The binder covered a patch of the target where helices, strands and loops met, mixing hydrophobic side chains with arginines, histidines and exposed backbone. The target was the microcin J25-processing protein McjB C-terminal domain-containing protein from Actinomycetes, and the binder was a helical miniprotein of 64 residues.

Target sequence: MSQVLETGGARPPFGRRLAALAAVAAARLVARLPPRRIRAVLRLVSRGARPATRAEALRARQDVTATSTLCAGRHCLQRSLATALLCRTGGSWPTWCSGVRTSPFAAHAWVEAEGDRVGEPEDTAVYRAMVRVPPPGGRGGG

Starting binder: PKEELKKILKNADKYSKKEIIEIFLEYAKIPDEAEIVYFIEEVSDFNLSFLREILKEFVKLLLQ

Computed backbone of the complex, before any changes:
């Protein structure tokens, strides 16, 4: 039994590993779309989700990289998409981002939660985001 | 040269993936062979439409 002493909502019947596999498979398909369609799909999928916490997004990223060797390596687009999709299966959404830097030139994709880039080296702050899909806005009460 | 970069930006949606990679290698000033290999492997993850948007952003930043 991998259940720990945590309390919370219902656990998936087939566990976290099944959800991670599904997210990885879905991310491979979504990554084939043009950026405009990726943004549209992610905006649709994220509807109704609450913002992910830093811990939720980090755990999702770790689960994705444990499930897929491609996501553990150099495939940042698939990894970031799978991370966001896995968060969605748990009811949350991190900000999904893709962007560039100039010195030296590189392109990257990542997720953010609570204002932080999740699971990335500190120097990823030099990337300028060209696509962002944040969690849907909420209404603030008093 | 700014004129060549402006031409690249104007025609960005017409380039093939191979041509986009060649433009990156020419203008990105990647310092060594290990970084070039890493760059090629990372950009191979992006489809053509995504690479065209990345190229536009890259060229805009160079023109600043």
């Amino acid at each position: 039994m991998s259940q720990v002493l945590e309390t919370g909502g219902a656990r998936p019947p087939f566990g976290r590993r099944l959800a991670a596999l599904a997210a990885v498979a879905a991310a491979r398909l979504v990554a084939r779309l043009p950026p405009r369609r990726i943004r549209a799909v992610l905006r649709l999928v994220s509807r109704g989700a609450r913002p992910a916490t830093r811990a939720e997004a980090l755990r999702a990223r770790q689960d994705v990289t444990a499930t897929s060797t491609l996501c553990a390596g150099r495939h940042c687009l698939q990894r970031s998409l799978a991370t966001a999709l896995l968060c969605r299966t748990g009811g949350s959404w991190p900000t999904w981002c893709s962007g560039v830097r100039t010195s030296p030139f590189a392109a990257h994709a990542w997720v953010e939660a609570e204002g932080d880039r999740v699971g990335e080296p500190e120097d990823t702050a030099v990337y300028r985001a060209m696509v962002r899909v944040p969690p849907p806005g909420g209404r603030g009460g008093g | 040269p700014k004129e060549e970069l402006k031409k690249i930006l104007k025609n960005a949606d017409k380039y093939s993936k191979k041509e986009i990679i060649e433009i990156f290698l020419e203008y990105a000033k990647i310092p060594d062979e290990a970084e070039i290999v890493y760059f090629i492997e990372e950009v191979s993850d992006f489809n053509l439409s995504f690479l065209r948007e990345i190229l536009k952003e890259f060229v805009k930043l160079l023109l600043q």

Every structure and outcome below reflects a computed view of the interface, not a laboratory measurement. Each design was made from, and compared with, the best binder so far, called the incumbent. Changes always refer to binder residues.

## Design 1

F24->L and F58->D replaced two rings that rested on target F105. Alongside them, D45->H replaced an aspartate hydrogen-bonded to target H75, Q78 and the backbone of L77. The affinity prediction was a steep decline from the incumbent. No reliable binding pose emerged. Stripping aromatic cover from target F105 may have hurt, but the three effects could not be separated.

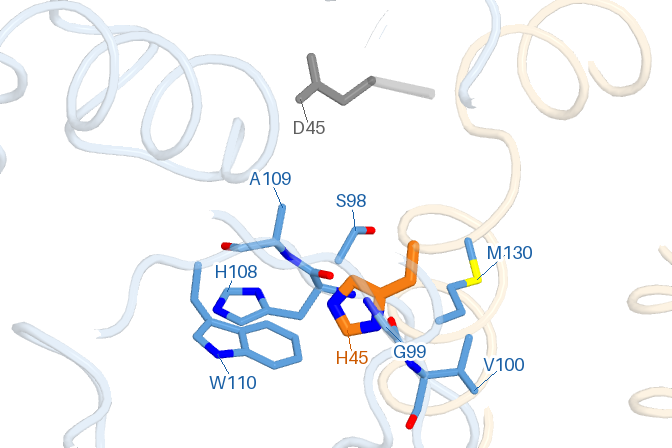
D45->H overlaid on the earlier pose, with the old side chain gray, the new one orange, and target residues including S98, H108 and W110 blue. The close-ups each come from a single predicted structure, whose polar contacts are dashed; some don't hold up in repeat predictions, and the text doesn't count them.

## Design 2

D45->E lengthened the same aspartate, beside target H75, by one methylene. The resulting binder was expected to bind less avidly than the incumbent. Its placement was uncertain, but keeping the charge was evidently insufficient in this sequence.

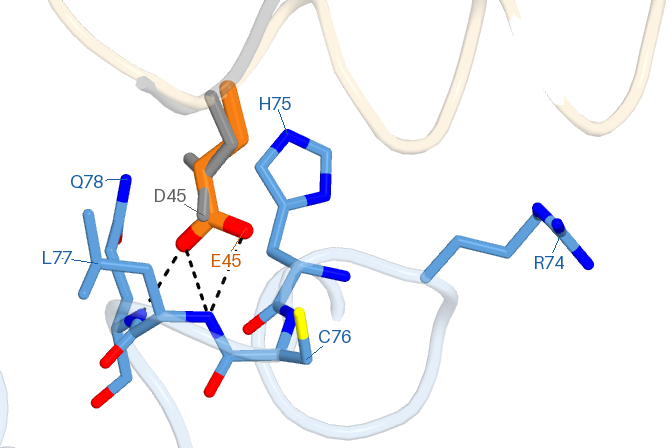
D45->E beside target R74 through Q78.

## Design 3

L61->D replaced a leucine in helix 4 that lay against target T102 and R128. Here the change sharply lowered predicted binding. New contacts could not be assigned. Although aspartate can pair with arginine, the leucine probably supplied nonpolar packing that a short, charged group could not.

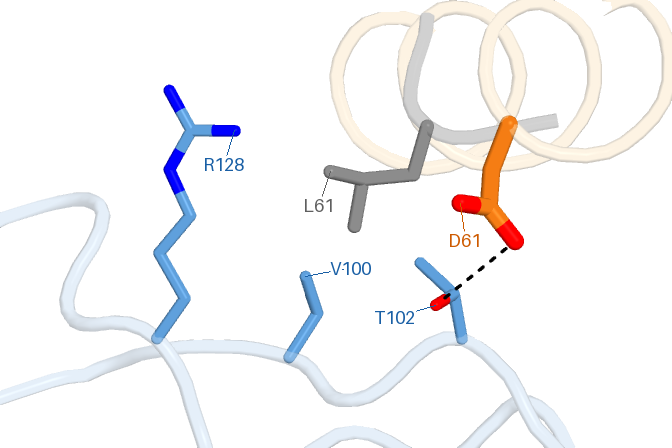
L61->D with target V100, T102 and R128.

## Design 4

F24->W, F50->E and I54->M came together. Binder F24 had touched target F105, and binder I54 had touched target F105, A107 and M130. Binder F50 had sat among target P35, I38, L77, W96, S98 and M130. Computed affinity fell far below the incumbent's, and no dependable pose was found. A carboxylate in that largely hydrophobic pocket was the likeliest cause, though it was not tested alone.

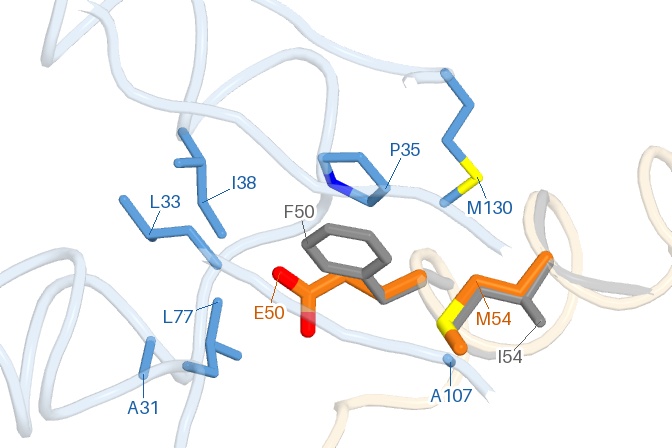
F50->E and I54->M overlaid on the earlier pose, near target P35, I38, L77 and M130.

## Design 5

F50->I exchanged the ring in that pocket, on helix 4, for a smaller, branched hydrocarbon. This binder was predicted to hold the target much less avidly than the incumbent. Its pose was unresolved. Hydrophobicity alone seemed inadequate, suggesting that the pocket needed the volume or flat shape of phenylalanine.

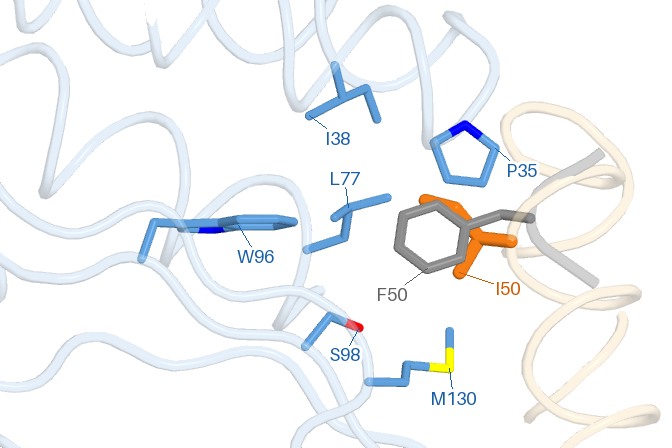
F50->I overlaid on the earlier pose, among target P35, I38, L77 and W96.

## Design 6

F39->M altered a helix 3 contact with target F105. In helix 4, S49->A altered a contact with target P34, and I54->M one with target F105, A107 and M130. Here the changes raised predicted binding, and all three were carried forward. Binder M39 and A49 kept their predecessors' partners, while M54 traded target F105 for V100. Methionine's flexible reach and alanine's preference for helices may both have helped.

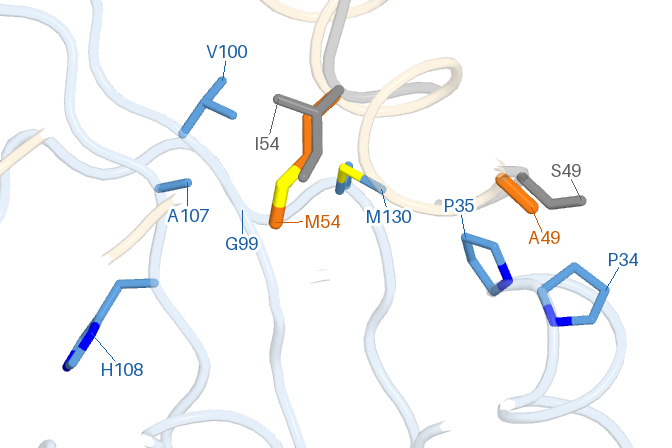
I54->M and S49->A with target P34, V100, A107 and M130.

## Design 7

M54->V shortened the side chain that now spanned target V100, A107 and M130. The affinity prediction was a large drop from the incumbent, with no trustworthy pose. Valine, smaller than either methionine or the original isoleucine, probably left a gap against the target's strands.

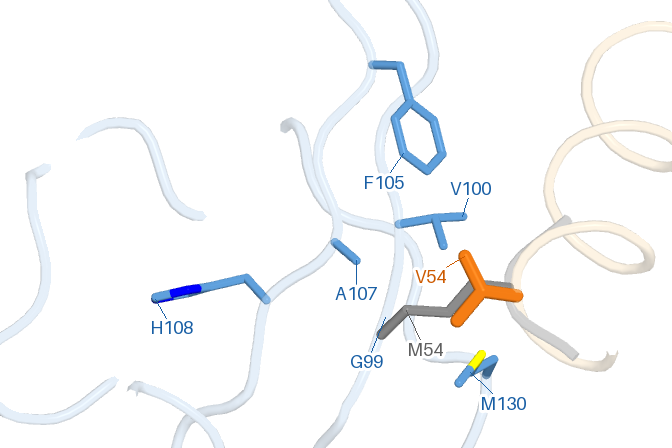
M54->V facing target V100, A107 and M130.

## Design 8

A34->S changed a helix 3 residue with no steady target contact, E41->H one that leaned on target R74, and F50->V the ring in the hydrophobic pocket. The binder was expected to bind far less avidly than the incumbent and could not be placed reliably. An underfilled pocket would agree with design 5, although the other changes may have contributed.

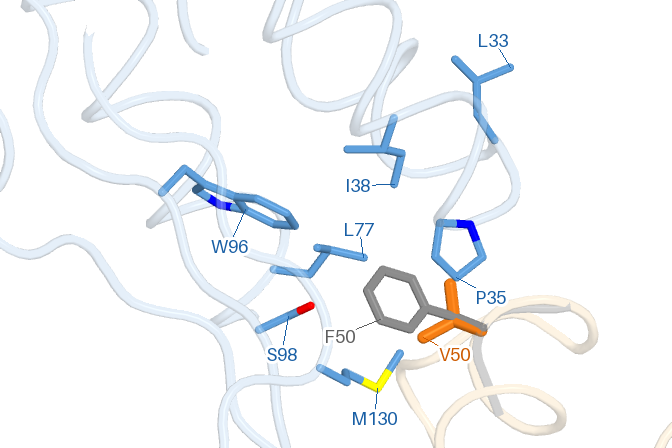
F50->V overlaid on the earlier pose, among target P35, I38, W96 and M130.

## Design 9

N47->F replaced a loop asparagine that hydrogen-bonded to the backbone of target A31, R32 and L33. Here the change greatly lowered modelled binding and left the pose in doubt. The amide had probably satisfied exposed backbone groups at the end of a target helix, which a phenyl ring cannot do.

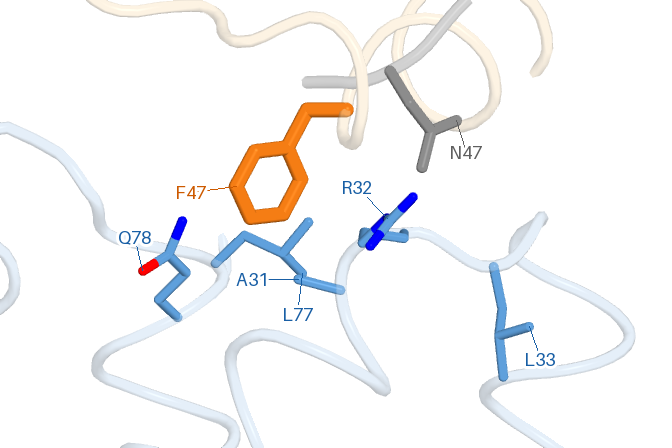
N47->F overlaid on the earlier pose, near target A31, R32 and L33.

## Design 10

M39->F restored the original ring beside target F105, E41->Y changed the neighbor of target R74, and M54->L changed the contact with target V100, A107 and M130. Computed affinity declined from the incumbent's. Without a settled pose, the contacts offered no explanation, though leucine may have fitted the strands less well than unbranched methionine.

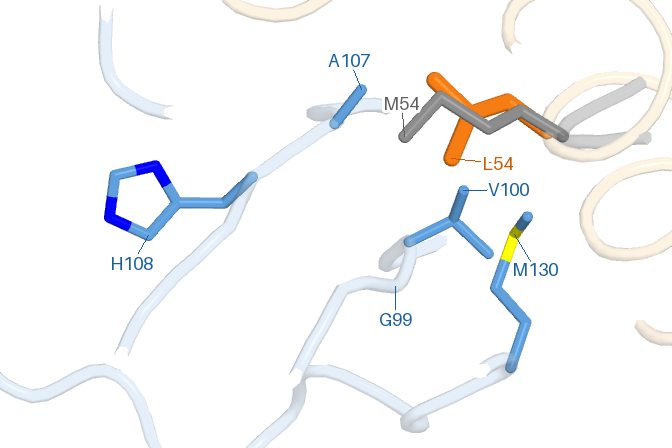
M54->L overlaid on the earlier pose, near target V100, A107 and M130.

## Design 11

E41->L, M54->V and L61->K altered residues lying, respectively, on target R74, on the patch around V100, and on T102 and R128. The binder was predicted to bind less avidly than the incumbent, and its contacts were indeterminate. The loss was milder than with M54->V alone, so the other changes may have compensated in part, for reasons that remained unclear.

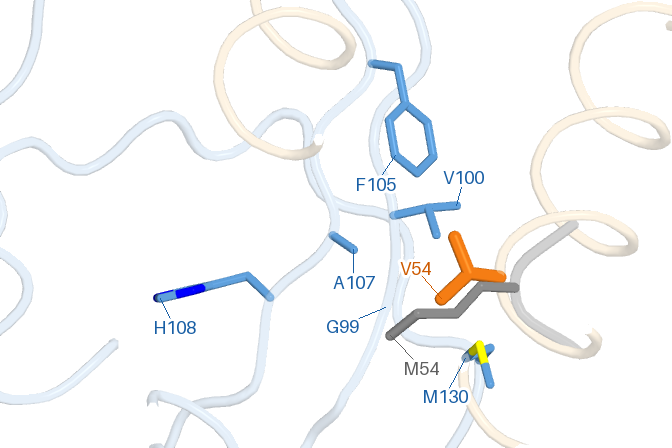
M54->V overlaid on the earlier pose, near target V100, F105, A107 and M130.

## Design 12

F46->Y added a hydroxyl to a loop residue nestled against target C76, L77, A107 and H108. Here the change lowered predicted binding severely. No convincing pose remained. The site probably lacked either room for the hydroxyl or a partner to repay its removal from water.

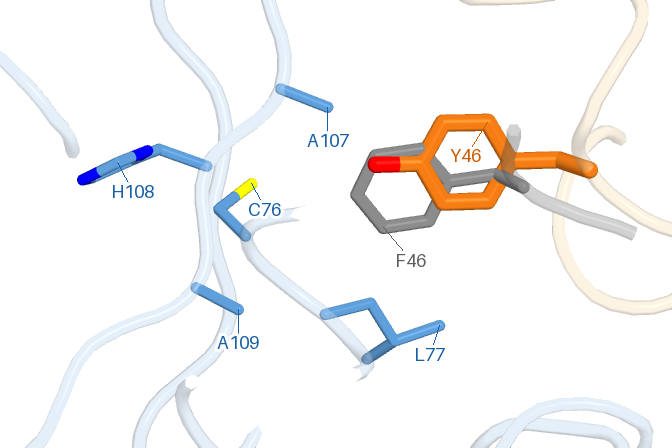
F46->Y among target C76, L77, A107 and H108.

## Design 13

A28->S added a hydroxyl to a loop alanine touching target F105. The affinity prediction was an improvement over the incumbent, and the change was kept. Serine lay against target P104 and hydrogen-bonded to the backbone of F105. This bond plausibly secured the target loop, outweighing the loss of one between binder E42 and target H108.

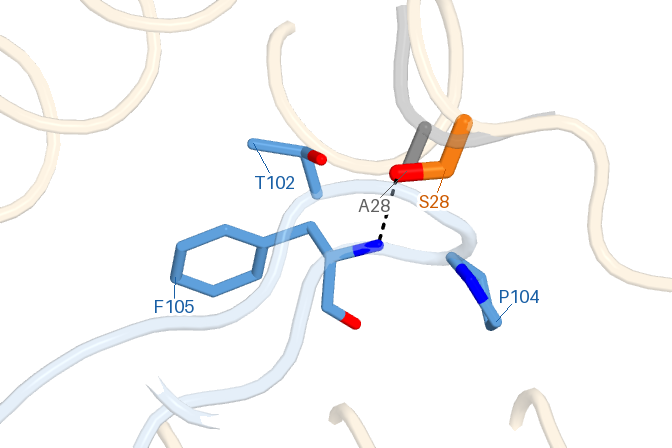
A28->S beside target T102, P104 and F105.

## Design 14

E35->W, Y38->L and E41->Q all fell in helix 3. Binder E35 had no lasting target contact, whereas Y38 rested on target R74 and binder E41 formed a salt bridge with it. The binder was expected to bind much less avidly than the incumbent, and no clear pose emerged. Disturbing both partners of the arginine may have been costly, as may the bulk of tryptophan.

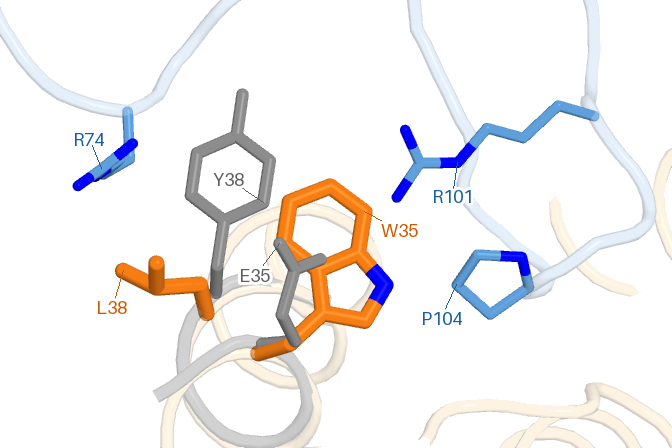
E35->W and Y38->L overlaid on the earlier pose, with target R74, R101 and P104.

## Design 15

D45->E was tried again, now in a binder whose aspartate touched and hydrogen-bonded to only target H75. Here the change raised predicted binding and entered the incumbent. Glutamate lay against target H75 and L77 and hydrogen-bonded to the backbone of C76, L77 and Q78. The same change had lost ground in design 2, so the intervening changes may have shifted the binder enough to make the extra length useful.

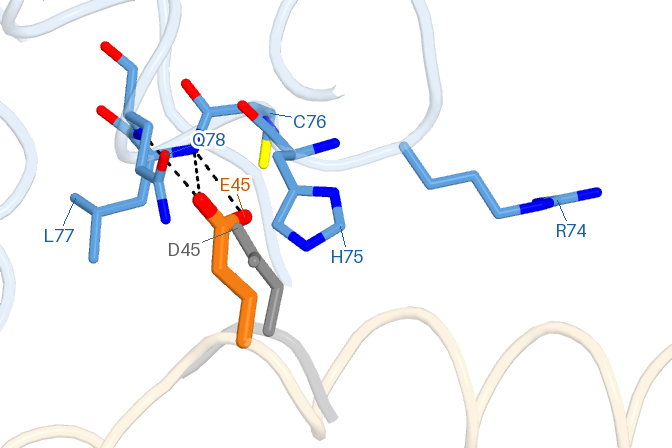
D45->E with target H75, C76, L77 and Q78.

## Design 16

E42->F replaced a helix 3 glutamate that touched target A107 and bonded to its backbone. F58->L and L61->T trimmed residues that shared target T102 and contacted target F105 and R128, respectively. Computed affinity dropped far below the incumbent's, leaving no reliable pose. A forfeited hydrogen bond and thinner packing along helix 4 were both plausible causes.

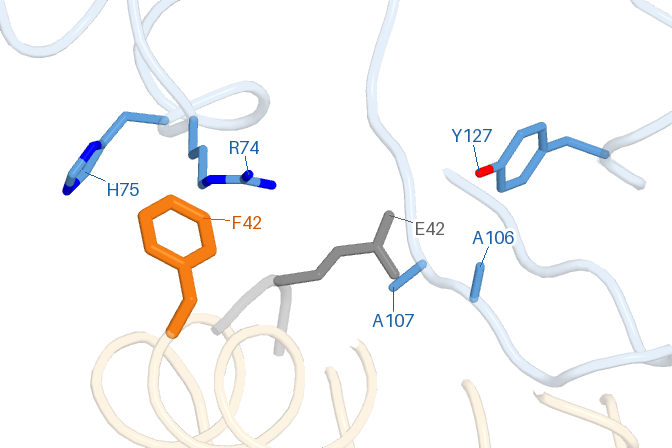
E42->F overlaid on the earlier pose, near target A106, A107 and Y127.

## Design 17

E57->F replaced a helix 4 glutamate lying on target V100 and M130. This binder was predicted to bind more avidly than the incumbent and succeeded it. The ring kept both contacts and added target R128 and A129, while binder E53 gained contact with target M130. An aromatic face probably suited this patch better than a carboxylate whose initial salt bridge to target R128 had already lapsed.

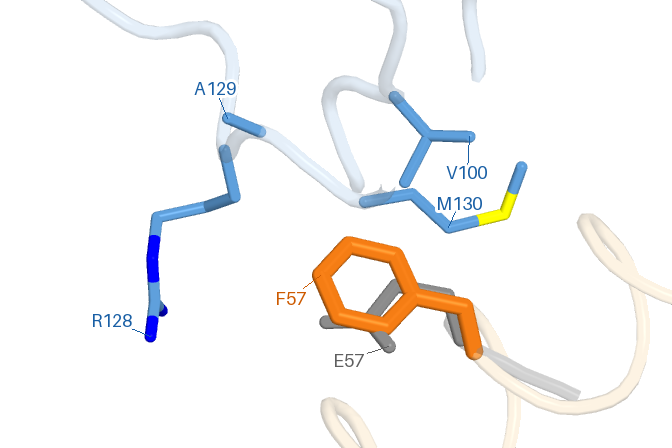
E57->F against target V100, R128, A129 and M130.

## Design 18

K29->G replaced a loop lysine that grazed target P104, and E35->Q a residue without steady contact. E42->N shortened one that touched target A106 and A107 and bonded to the latter's backbone. Here the changes raised modelled binding, and all were retained.

Binder G29 made no steady contact, Q35 met target P104, and binder N42 preserved the glutamate's contacts. Binder E45 lost its packing against target L77 and its bonds to the L77 and Q78 backbone. Neutral amides may have been cheaper to bury than carboxylates, but no single change could be credited.

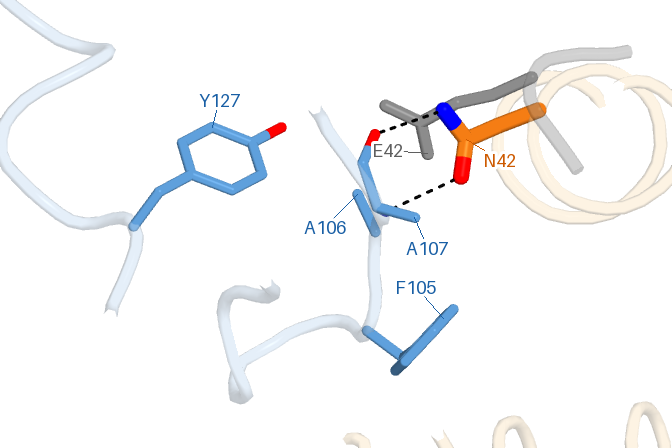
E42->N beside target F105, A106, A107 and Y127.

## What the predictions favored

Design 18 was the best overall, with predicted binding far above that of the start. It carried A28->S, K29->G, E35->Q, F39->M, E42->N, D45->E, S49->A, I54->M and E57->F.

Final binder: PKEELKKILKNADKYSKKEIIEIFLEYSGIPDEAQIVYMIENVSEFNLAFLREMLKFFVKLLLQ

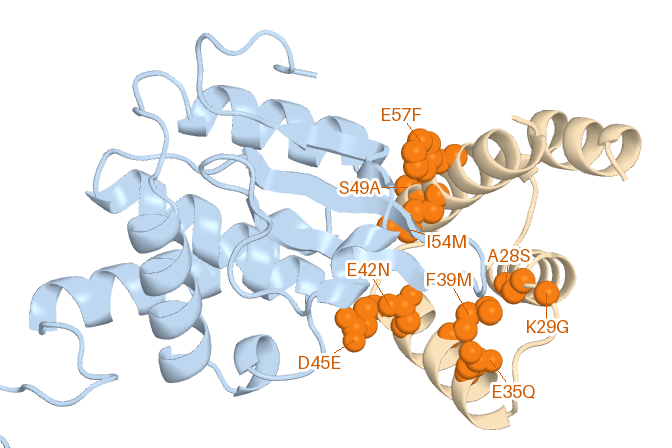
The whole final complex, with the target pale blue, the binder pale orange, and side chains that differ from the start as orange spheres.

The predictions favored a closely fitted hydrophobic center. Binder F50 filled the pocket around target I38 and L77, with binder F46 beside it. Along the target's strands and adjoining loop, the preferred binder side chains were a long, flexible M54, an aromatic F57 and a nonpolar L61. Binder F24, M39, V43 and F58 surrounded target F105, although none was tested alone.

Around this center, the predictions favored small polar groups that met target backbone: binder S28 at target F105, N42 at target A107, and N47 at target R32 and L33. Binder position 45, beside target H75, suited an acidic residue whose best length depended on the rest of the sequence.

The changes to avoid were smaller side chains at binder positions 50 and 54, a hydroxyl on the ring at 46, a ring in place of the amide at 47, and aspartate at 61. Added polarity appeared to pay where a hydrogen-bond partner lay within reach, and added bulk where there was nonpolar surface to cover.